A largely helical protein surface that mixes charged and greasy side chains poses a double problem: a binder must cover the nonpolar patches while supplying partners for the polar groups it takes out of water. Here the target is a DUF1617 family protein, possibly a single domain of it, and the binder is an antibody Fv.

Target: MRMKNEEVQHFANFLMTFELKGRESRMRTRFVKLLAERIELVGEEHKELLRQFARFNENGEPIVVEIQGQKAYDVPDRAAFNKEYFLLLNEDFVIEENEERKEMLLFIKDVILNCDKTFKGREALEYDRWCDIIEEIKYE

Starting Fv: VH: EVQLVESGGGLVQPGGSLRLSCAASGFTLSDYFIHWVRQAPGKGLEWVAYIYAKYGVTSYADSVKGRFTISADTSKNTAYLQMNSLRAEDTAVYYCAREKSKGPLSHGFDYWGQGTLVTVSS VL: DIQMTQSPSSLSASVGDRVTITCRASQSVFNDLAWYQQKPGKAPKLLIYSAALLQSGVPSRFSGSGSGTDFTLTISSLQPEDFATYYCQQTFKDPPTFGQGTKVEIK

Predicted starting complex, target first:
């Protein structure tokens, strides 16, 4: 199954709205942990992109500027940085459908497709997108 | 060319009603979230409502819920804001705007109309 | 609702200056942050979406940065046409809320 990096936090938030107990809650939480690990990785890659495009001083250290009490790197080529960041946000996060994950992923598919929730506004469209993502889960 | 044109603004008494129109051209209105955003004189931007006509999806700010109704006529490629029980604090320029993307995630509003002024005073 | 707070409320600058405006969200909005420019008597214009992505047709002197709760709009070399009011907007969660605006004036 796959989703864009920019979708991962929204999907995790959605899954945490389910009231589950016992083994079902553990399976949902294990899946959400995969999403959280990806969000953390994307955050680290964002910071690495900032360092790659940062201006450096004579000592080989990145120049840090202070803006409204917040520290930031000096990034002179913002257009180049923006291009790489767009690619990062639009990159697919692929969750492999292996034997170890079979029970968890089939549970996630079942709980989403058969959920008893009502959706309004944008939530209904988000739900349709989540359904599209988990319908890619095909064992057997 | 993508364009949005608002109309229907004017002077109205408190408790009165007014219907704003947002005529779209250069794109199919029902394929996008269409928003109303207002700006009181000398103030910032305040989101009012949206419609996604393709799926009949609407949402409203708490300040207008129950008084305003957003709708669309896909045959006229036009969105509407029916404003009832108007109050002095509803005085603003009303803009309609289109979301940039067709997907469920919002990427901001890439096209705006020029706005129509609504004045609510006795 | 997610509150968006901009700083400063206004600033004065000269042509050629580097201008920086900040926006803070009351809770994480991930990367779902847009920036708009508004000139007097005109509609807002989208500059930046997804925190850092430049809208088509917007000059490359405009840039956005940040994620989570803290965001920055930078104009690398201010031009005469850049004197305007700037707004941030979170697009993460309904209702899509705006910051109060930052007015950039001629020094």
């Amino acid at each position: 199954m796959r989703m864009k990096n920019e979708e991962v936090q929204h999907f995790a938030n959605f899954l945490m709205t389910f009231e589950l107990k016992g083994r079902e809650s553990r399976m949902r939480t294990r899946f959400v942990k995969l999403l959280a690990e990806r969000i953390e990785l994307v955050g680290e890659e964002h910071k690495e992109l900032l360092r790659q495009f940062a201006r450096f001083n004579e000592n080989g250290e990145p120049i840090v500027v202070e803006i409204q009490g917040q520290k930031a790197y000096d990034v002179p080529d913002r257009a180049a940085f923006n291009k790489e960041y767009f690619l990062l946000l639009n990159e697919d996060f692929v969750i492999e459908e292996n034997e170890e994950r079979k029970e968890m992923l089939l549970f996630i598919k079942d709980v989403i497709l058969n959920c008893d929730k009502t959706f309004k506004g944008r939530e209904a469209l988000e739900y349709d997108r989540w359904c599209d993502i988990i319908e890619e889960i095909k064992y057997e | 060319e993508v364009q949005l044109v608002e109309s229907g603004g004017g002077l109205v008494q408190p408790g009165g009603s007014l219907r704003l129109s947002c005529a779209a051209s250069g794109f199919t209105l029902s394929d996008y979230f269409i928003h109303w955003v207002r700006q009181a004189p000398g103030k910032g931007l305040e989101w009012v409502a949206y419609i996604y006509a393709k799926y009949g999806v609407t949402s409203y700010a708490d300040s207008v819920k129950g008084r305003f109704t957003i709708s669309a006529d896909t045959s006229k490629n036009t969105a509407y804001l029916q404003m009832n029980s108007l109050r002095a604090e509803d005085t603003a320029v009303y803009y309609c705007a289109r979301e940039k993307s067709k997907g469920p995630l919002s990427h901001g509003f890439d096209y705006w109309g020029q706005g129509t002024l609504v004045t609510v005073s006795s | 609702d997610i509150q968006m707070t901009q700083s400063p409320s206004s600033l004065s600058a000269s042509v050629g200056d580097r201008v920086t405006i900040t926006c803070r969200a009351s809770q994480s909005v991930f990367n779902d942050l847009a920036w708009y420019q508004q000139k007097p008597g005109k509609a807002p214009k989208l500059l930046i979406y997804s925190a850092a992505l430049l809208q088509s047709g917007v000059p490359s002197r405009f840039s956005g940065s940040g994620s989570g709760t803290d965001f920055t709009l930078t104009i690398s070399s201010l031009q005469p046409e850049d004197f305007a009011t700037y707004y941030c907007q979170q697009t993460f969660k309904d209702p899509p809320t705006f910051g109060q605006g930052t007015k950039v004036e001629i020094k």

Residues are numbered sequentially along each chain, without an antibody numbering scheme. Binder residues are marked VH or VL, and all others belong to the target. The structures and outcomes are computed predictions, untested by experiment.

At the outset, VH gathers around Arg122 and Leu125, and its CDR-H3 also reaches Glu6, Glu7 and His10. VL meets Gln9, His10, Arg122 and the helix bearing Asn82, Tyr85 and Phe86. Each mutant is compared with its parent, the best design up to that point.

## VL position 54

VL L54N is expected to raise affinity for the target. This CDR-L2 side chain only grazes Asn82, whether it is leucine or asparagine. An amide may suit that polar neighbour better, and framework VL Thr22 gains a hydrogen bond to Gln68, but the local contacts offer no clear explanation. The mutant becomes the parent.

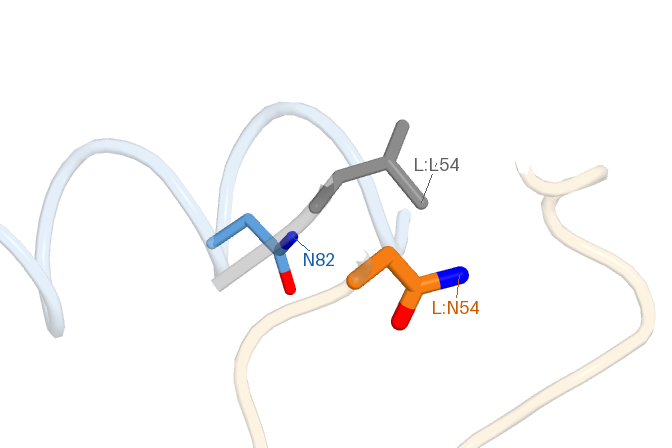
VL L54N beside Asn82, with the old side chain in gray, the new one in orange and target residues in blue, as in the other close-ups. In every panel, a dashed line is a polar contact in that particular model; the text follows the consensus of the predictions, so the two can differ.

## Valine at VH 33

With VH F33V, predicted engagement of the target falls sharply. In the parent, VH Phe33 of CDR-H1 rests against Arg122 and Leu125, whereas the mutant cannot be placed reliably on the target. Valine is nonpolar too, but is probably too short, or branches too near the backbone, to fill this space. Phenylalanine stays.

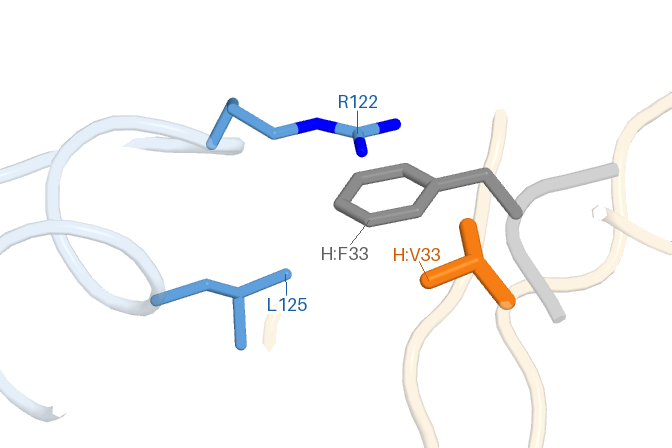
VH F33V with Arg122 and Leu125.

## Tyrosine at VH 33

Swapping in VH F33Y should leave a much weaker binder, according to the prediction. The ring still lies against Arg122 but loses Leu125. Elsewhere, VL Thr22 parts from Gln68 and VL Asp94 loses its packing on Arg122, while VH Lys102 gains a salt bridge to Glu6 and a hydrogen bond to Asn90. The added hydroxyl seems to fit poorly here, perhaps shifting the whole Fv. The change is dropped.

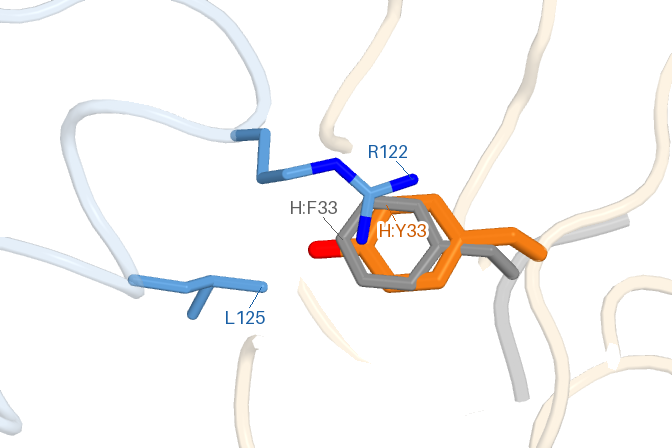
VH F33Y with Arg122 and Leu125.

## VH positions 55 and 106

The binder with VH Y55T/S106Q is predicted to be weaker than the parent. In CDR-H2, VH Tyr55 covers Leu125, which threonine scarcely reaches. In CDR-H3, glutamine lies against Arg122, which serine only brushed, but packing is lost between VL Asp94 and Arg122 and between VL Phe92 and Gln9. Uncovering the leucine is a plausible cost, though the two changes cannot be judged separately. Neither is kept.

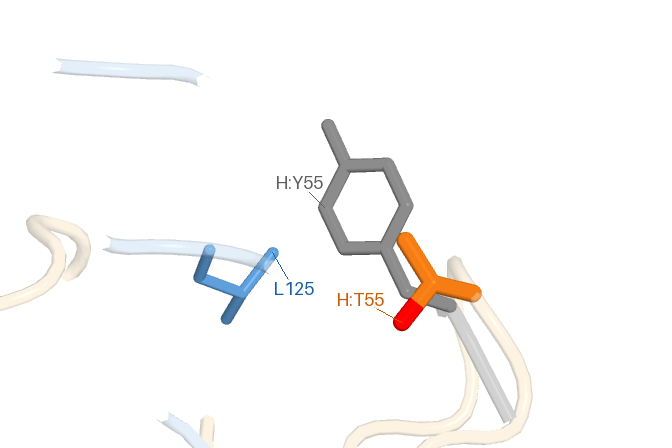
The VH Y55T change of this double mutant, with Leu125.

## Tyrosine at VL 94

Predicted binding after VL D94Y is weaker. VL Asp94, in CDR-L3, both packs against Arg122 and forms a salt bridge with it. Tyrosine keeps the packing and offers a hydrogen bond, but a neutral group probably compensates the guanidinium charge less well than a closely placed carboxylate. A new salt bridge from VH Lys102 to Glu6 does not make up the difference, and aspartate stays.

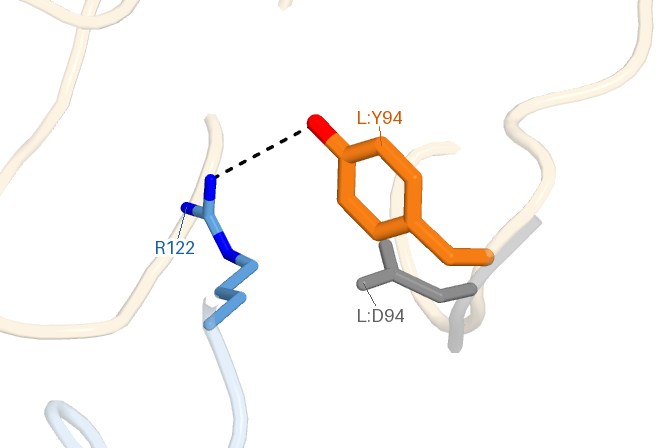
VL D94Y with Arg122.

## Phenylalanine at VH 55

VH Y55F is expected to leave affinity about where it is. Both rings sit on Leu125, suggesting that the nonpolar face does the work and the hydroxyl adds little. The hydrogen bond from VL Thr22 to Gln68 disappears without evident cost. The parent is retained.

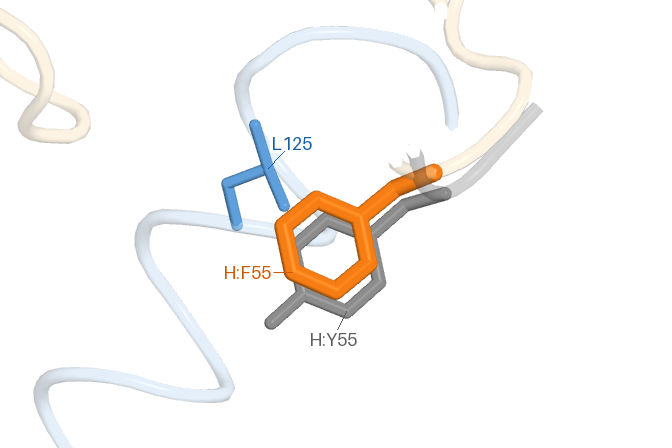
VH Y55F with Leu125.

## VH position 102

VH K102S improves predicted engagement of the target. In the parent, this CDR-H3 lysine has no persistent partner, whereas serine hydrogen-bonds to both Lys4 and Glu6. A small hydroxyl can donate and accept hydrogen bonds with little flexibility to lose, and it avoids bringing another positive charge near Lys4, which may explain the gain. This mutant is the new parent.

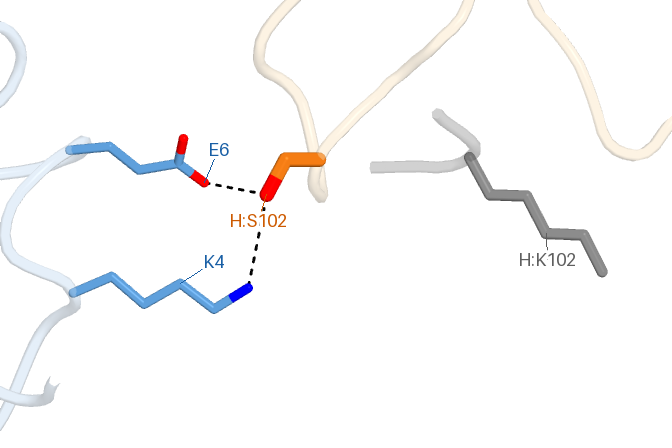
VH K102S with Lys4 and Glu6, the old binder laid onto the new pose.

## VH positions 52 and 55

Introducing VH Y52N/Y55W is predicted to leave a far weaker binder. Both CDR-H2 tyrosines of the parent press on Leu125, and the double mutant has no dependable binding geometry. Asparagine removes an aromatic surface and tryptophan enlarges one, so either a gap or crowding could be responsible. The pair is discarded.

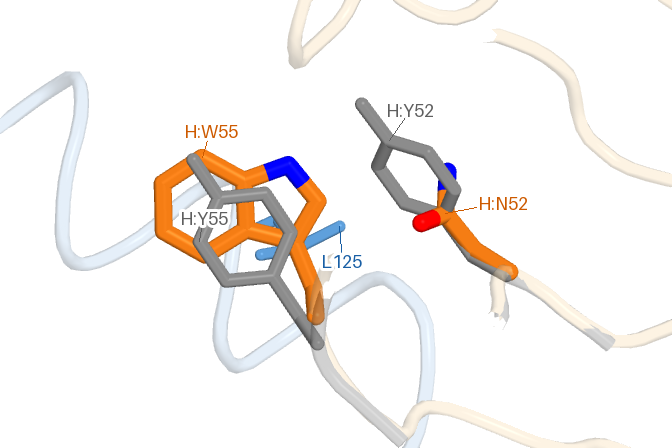
VH Y52N/Y55W with Leu125, the mutant laid onto the parent's pose.

## VH position 55 and VL position 30

The binder with VH Y55W/VL F30Y is predicted to be stronger than the parent. The larger indole keeps Leu125 covered and extends to Asp128, while tyrosine in CDR-L1 rests on Gln9 as phenylalanine did. A like-charge approach between VH Lys65 and Lys120 disappears, as does the hydrogen bond from VL Asn31 to Tyr85.

Broader packing may help, but neither change is tested alone, so the credit is shared and both are carried forward. Because tryptophan is accommodated here, suspicion for the preceding result falls on VH Y52N.

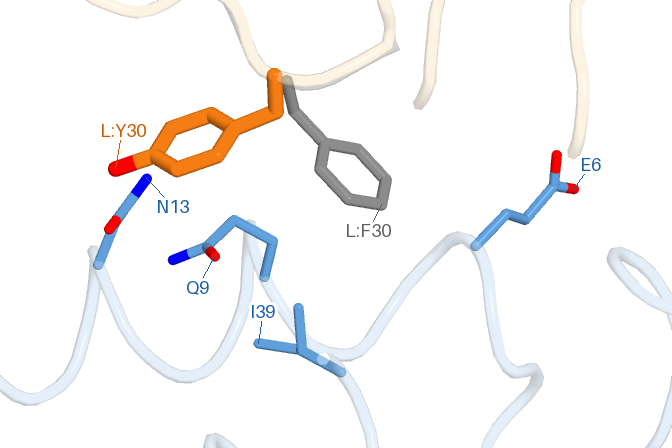
The VL F30Y change of this double mutant, with Glu6, Gln9, Asn13 and Ile39.

## Tyrosine at VL 94 in the new parent

Modelled binding after VL D94Y is again weaker. This time tyrosine only packs against Arg122, with neither salt bridge nor hydrogen bond. VH Trp55 gains contact with Ala124, but VH Tyr52, Val57 and Pro104 all lose their packing on Leu125. The ion pair may therefore help hold the neighbouring nonpolar contacts in place. Aspartate is kept.

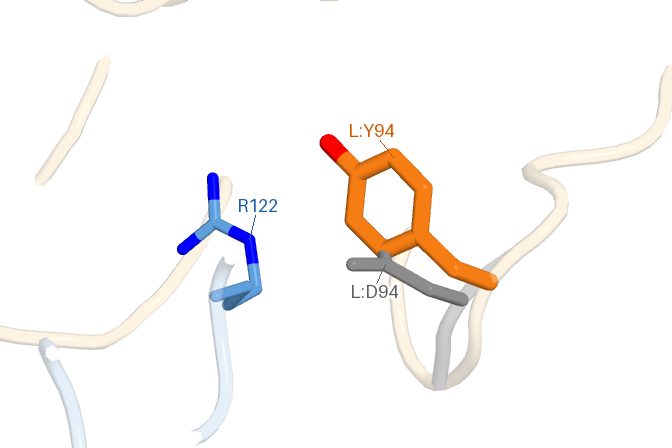
VL D94Y in the updated parent, with Arg122.

## Leucine at VH 33

VH F33L is expected to leave affinity essentially intact. Leucine makes only glancing contact with Arg122 and Leu125, and framework VL Ser60 loses its packing on Arg78, so the contacts alone do not explain the tolerance. Set beside valine and tyrosine, it suggests that the position needs a fairly long, wholly nonpolar side chain, aromatic or otherwise. The parent is unchanged.

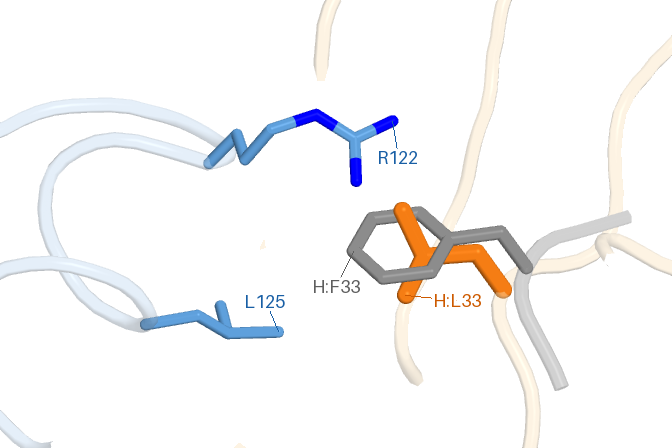
VH F33L with Arg122 and Leu125.

## Glutamate at VL 94

VL D94E reduces predicted engagement of the target. Although the negative charge is preserved, glutamate hardly meets Arg122, and both the salt bridge and the packing are lost. The extra methylene apparently puts the carboxylate out of register. As with tyrosine, the cost seems to lie in losing a well-placed ion pair, and the change is set aside.

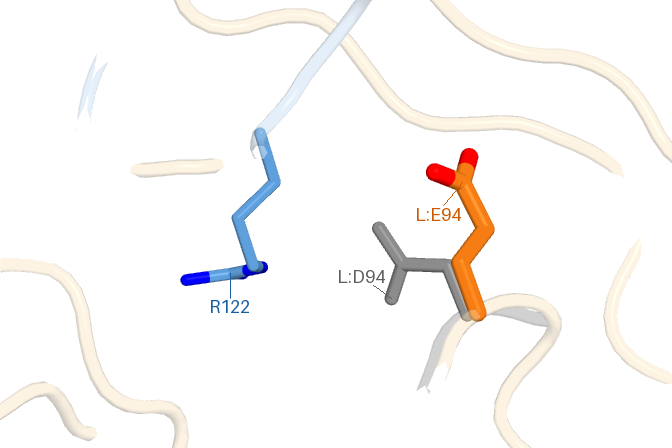
VL D94E with Arg122.

## VL position 53

Swapping in VL L53N is predicted to give a much weaker binder. VL Leu53 of CDR-L2 nestles against Asn82, Tyr85 and Phe86, and with asparagine no reliable complex emerges. The two side chains are similar in shape, but an amide probably pays to shed water against this aromatic patch and gets little back. The same substitution is favored next door at VL 54, where leucine made little contact. Leucine stays at VL 53.

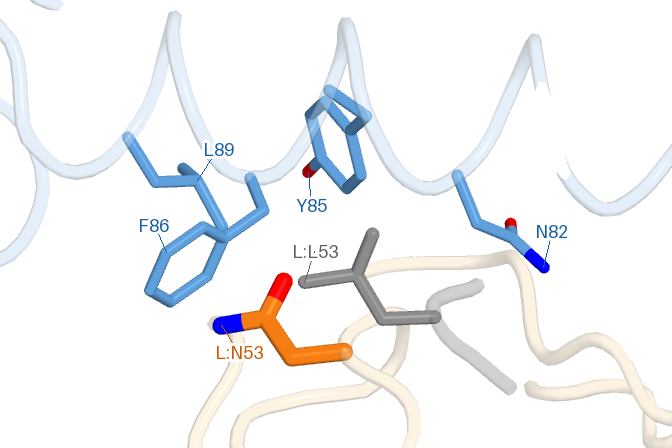
VL L53N with Asn82, Tyr85, Phe86 and Leu89.

## Glutamine at VH 52

The binder with VH Y52Q is predicted to be far weaker than the parent. Glutamine only skims Leu125, where tyrosine packed against it. VL Tyr30 gains packing and a hydrogen bond with Asn13, without offsetting the loss. Together with the earlier asparagine mutant, this suggests that an amide cannot replace the ring's broad face. Tyrosine is retained.

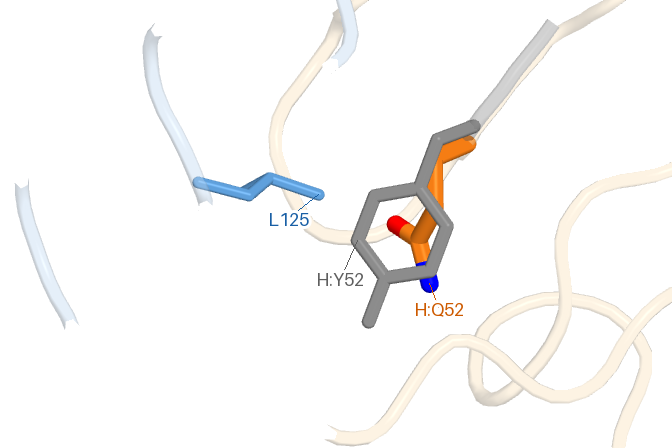
VH Y52Q with Leu125.

## The resulting design

The best design carries VH Y55W/K102S and VL F30Y/L54N. It is predicted to bind far better than the starting Fv, and its interface is modelled with confidence.

Final Fv: VH: EVQLVESGGGLVQPGGSLRLSCAASGFTLSDYFIHWVRQAPGKGLEWVAYIYAKWGVTSYADSVKGRFTISADTSKNTAYLQMNSLRAEDTAVYYCAREKSSGPLSHGFDYWGQGTLVTVSS VL: DIQMTQSPSSLSASVGDRVTITCRASQSVYNDLAWYQQKPGKAPKLLIYSAALNQSGVPSRFSGSGSGTDFTLTISSLQPEDFATYYCQQTFKDPPTFGQGTKVEIK

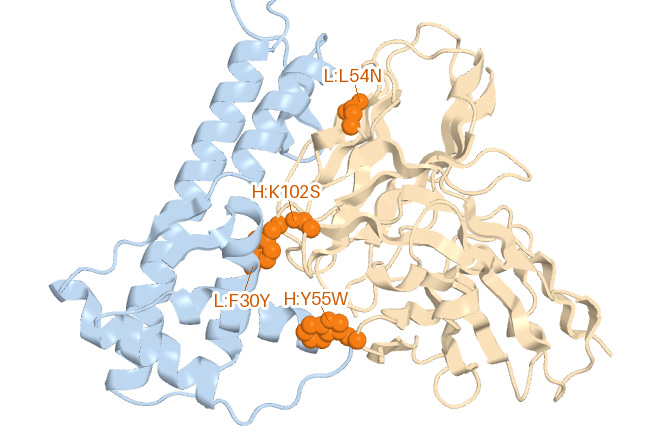
The whole final complex, with the target in pale blue, the binder in pale orange and the side chains that differ from the start as orange spheres.

## What this target asks of a binder

The predictions favor nonpolar cover for Leu125: phenylalanine or leucine at VH 33, tyrosine at VH 52, and an aromatic ring at VH 55. Beside it, Arg122 is best served by aspartate at VL 94. VH Glu99, Tyr50 and Pro104 also engage this arginine, though they are never varied.

On the VL side, the patch at Tyr85 and Phe86 favors leucine at position 53, while the more peripheral position 54 does better with asparagine. Near Lys4 and Glu6, serine at VH 102 is preferred to lysine. Tyrosine at VL 30 suits Gln9, although it is assessed only in combination with tryptophan at VH 55.

The predictions argue against amides at VH 52 or VL 53, valine or tyrosine at VH 33, and glutamate or tyrosine at VL 94. At this site, even a substitution that preserves charge or aromaticity must also fit the local geometry.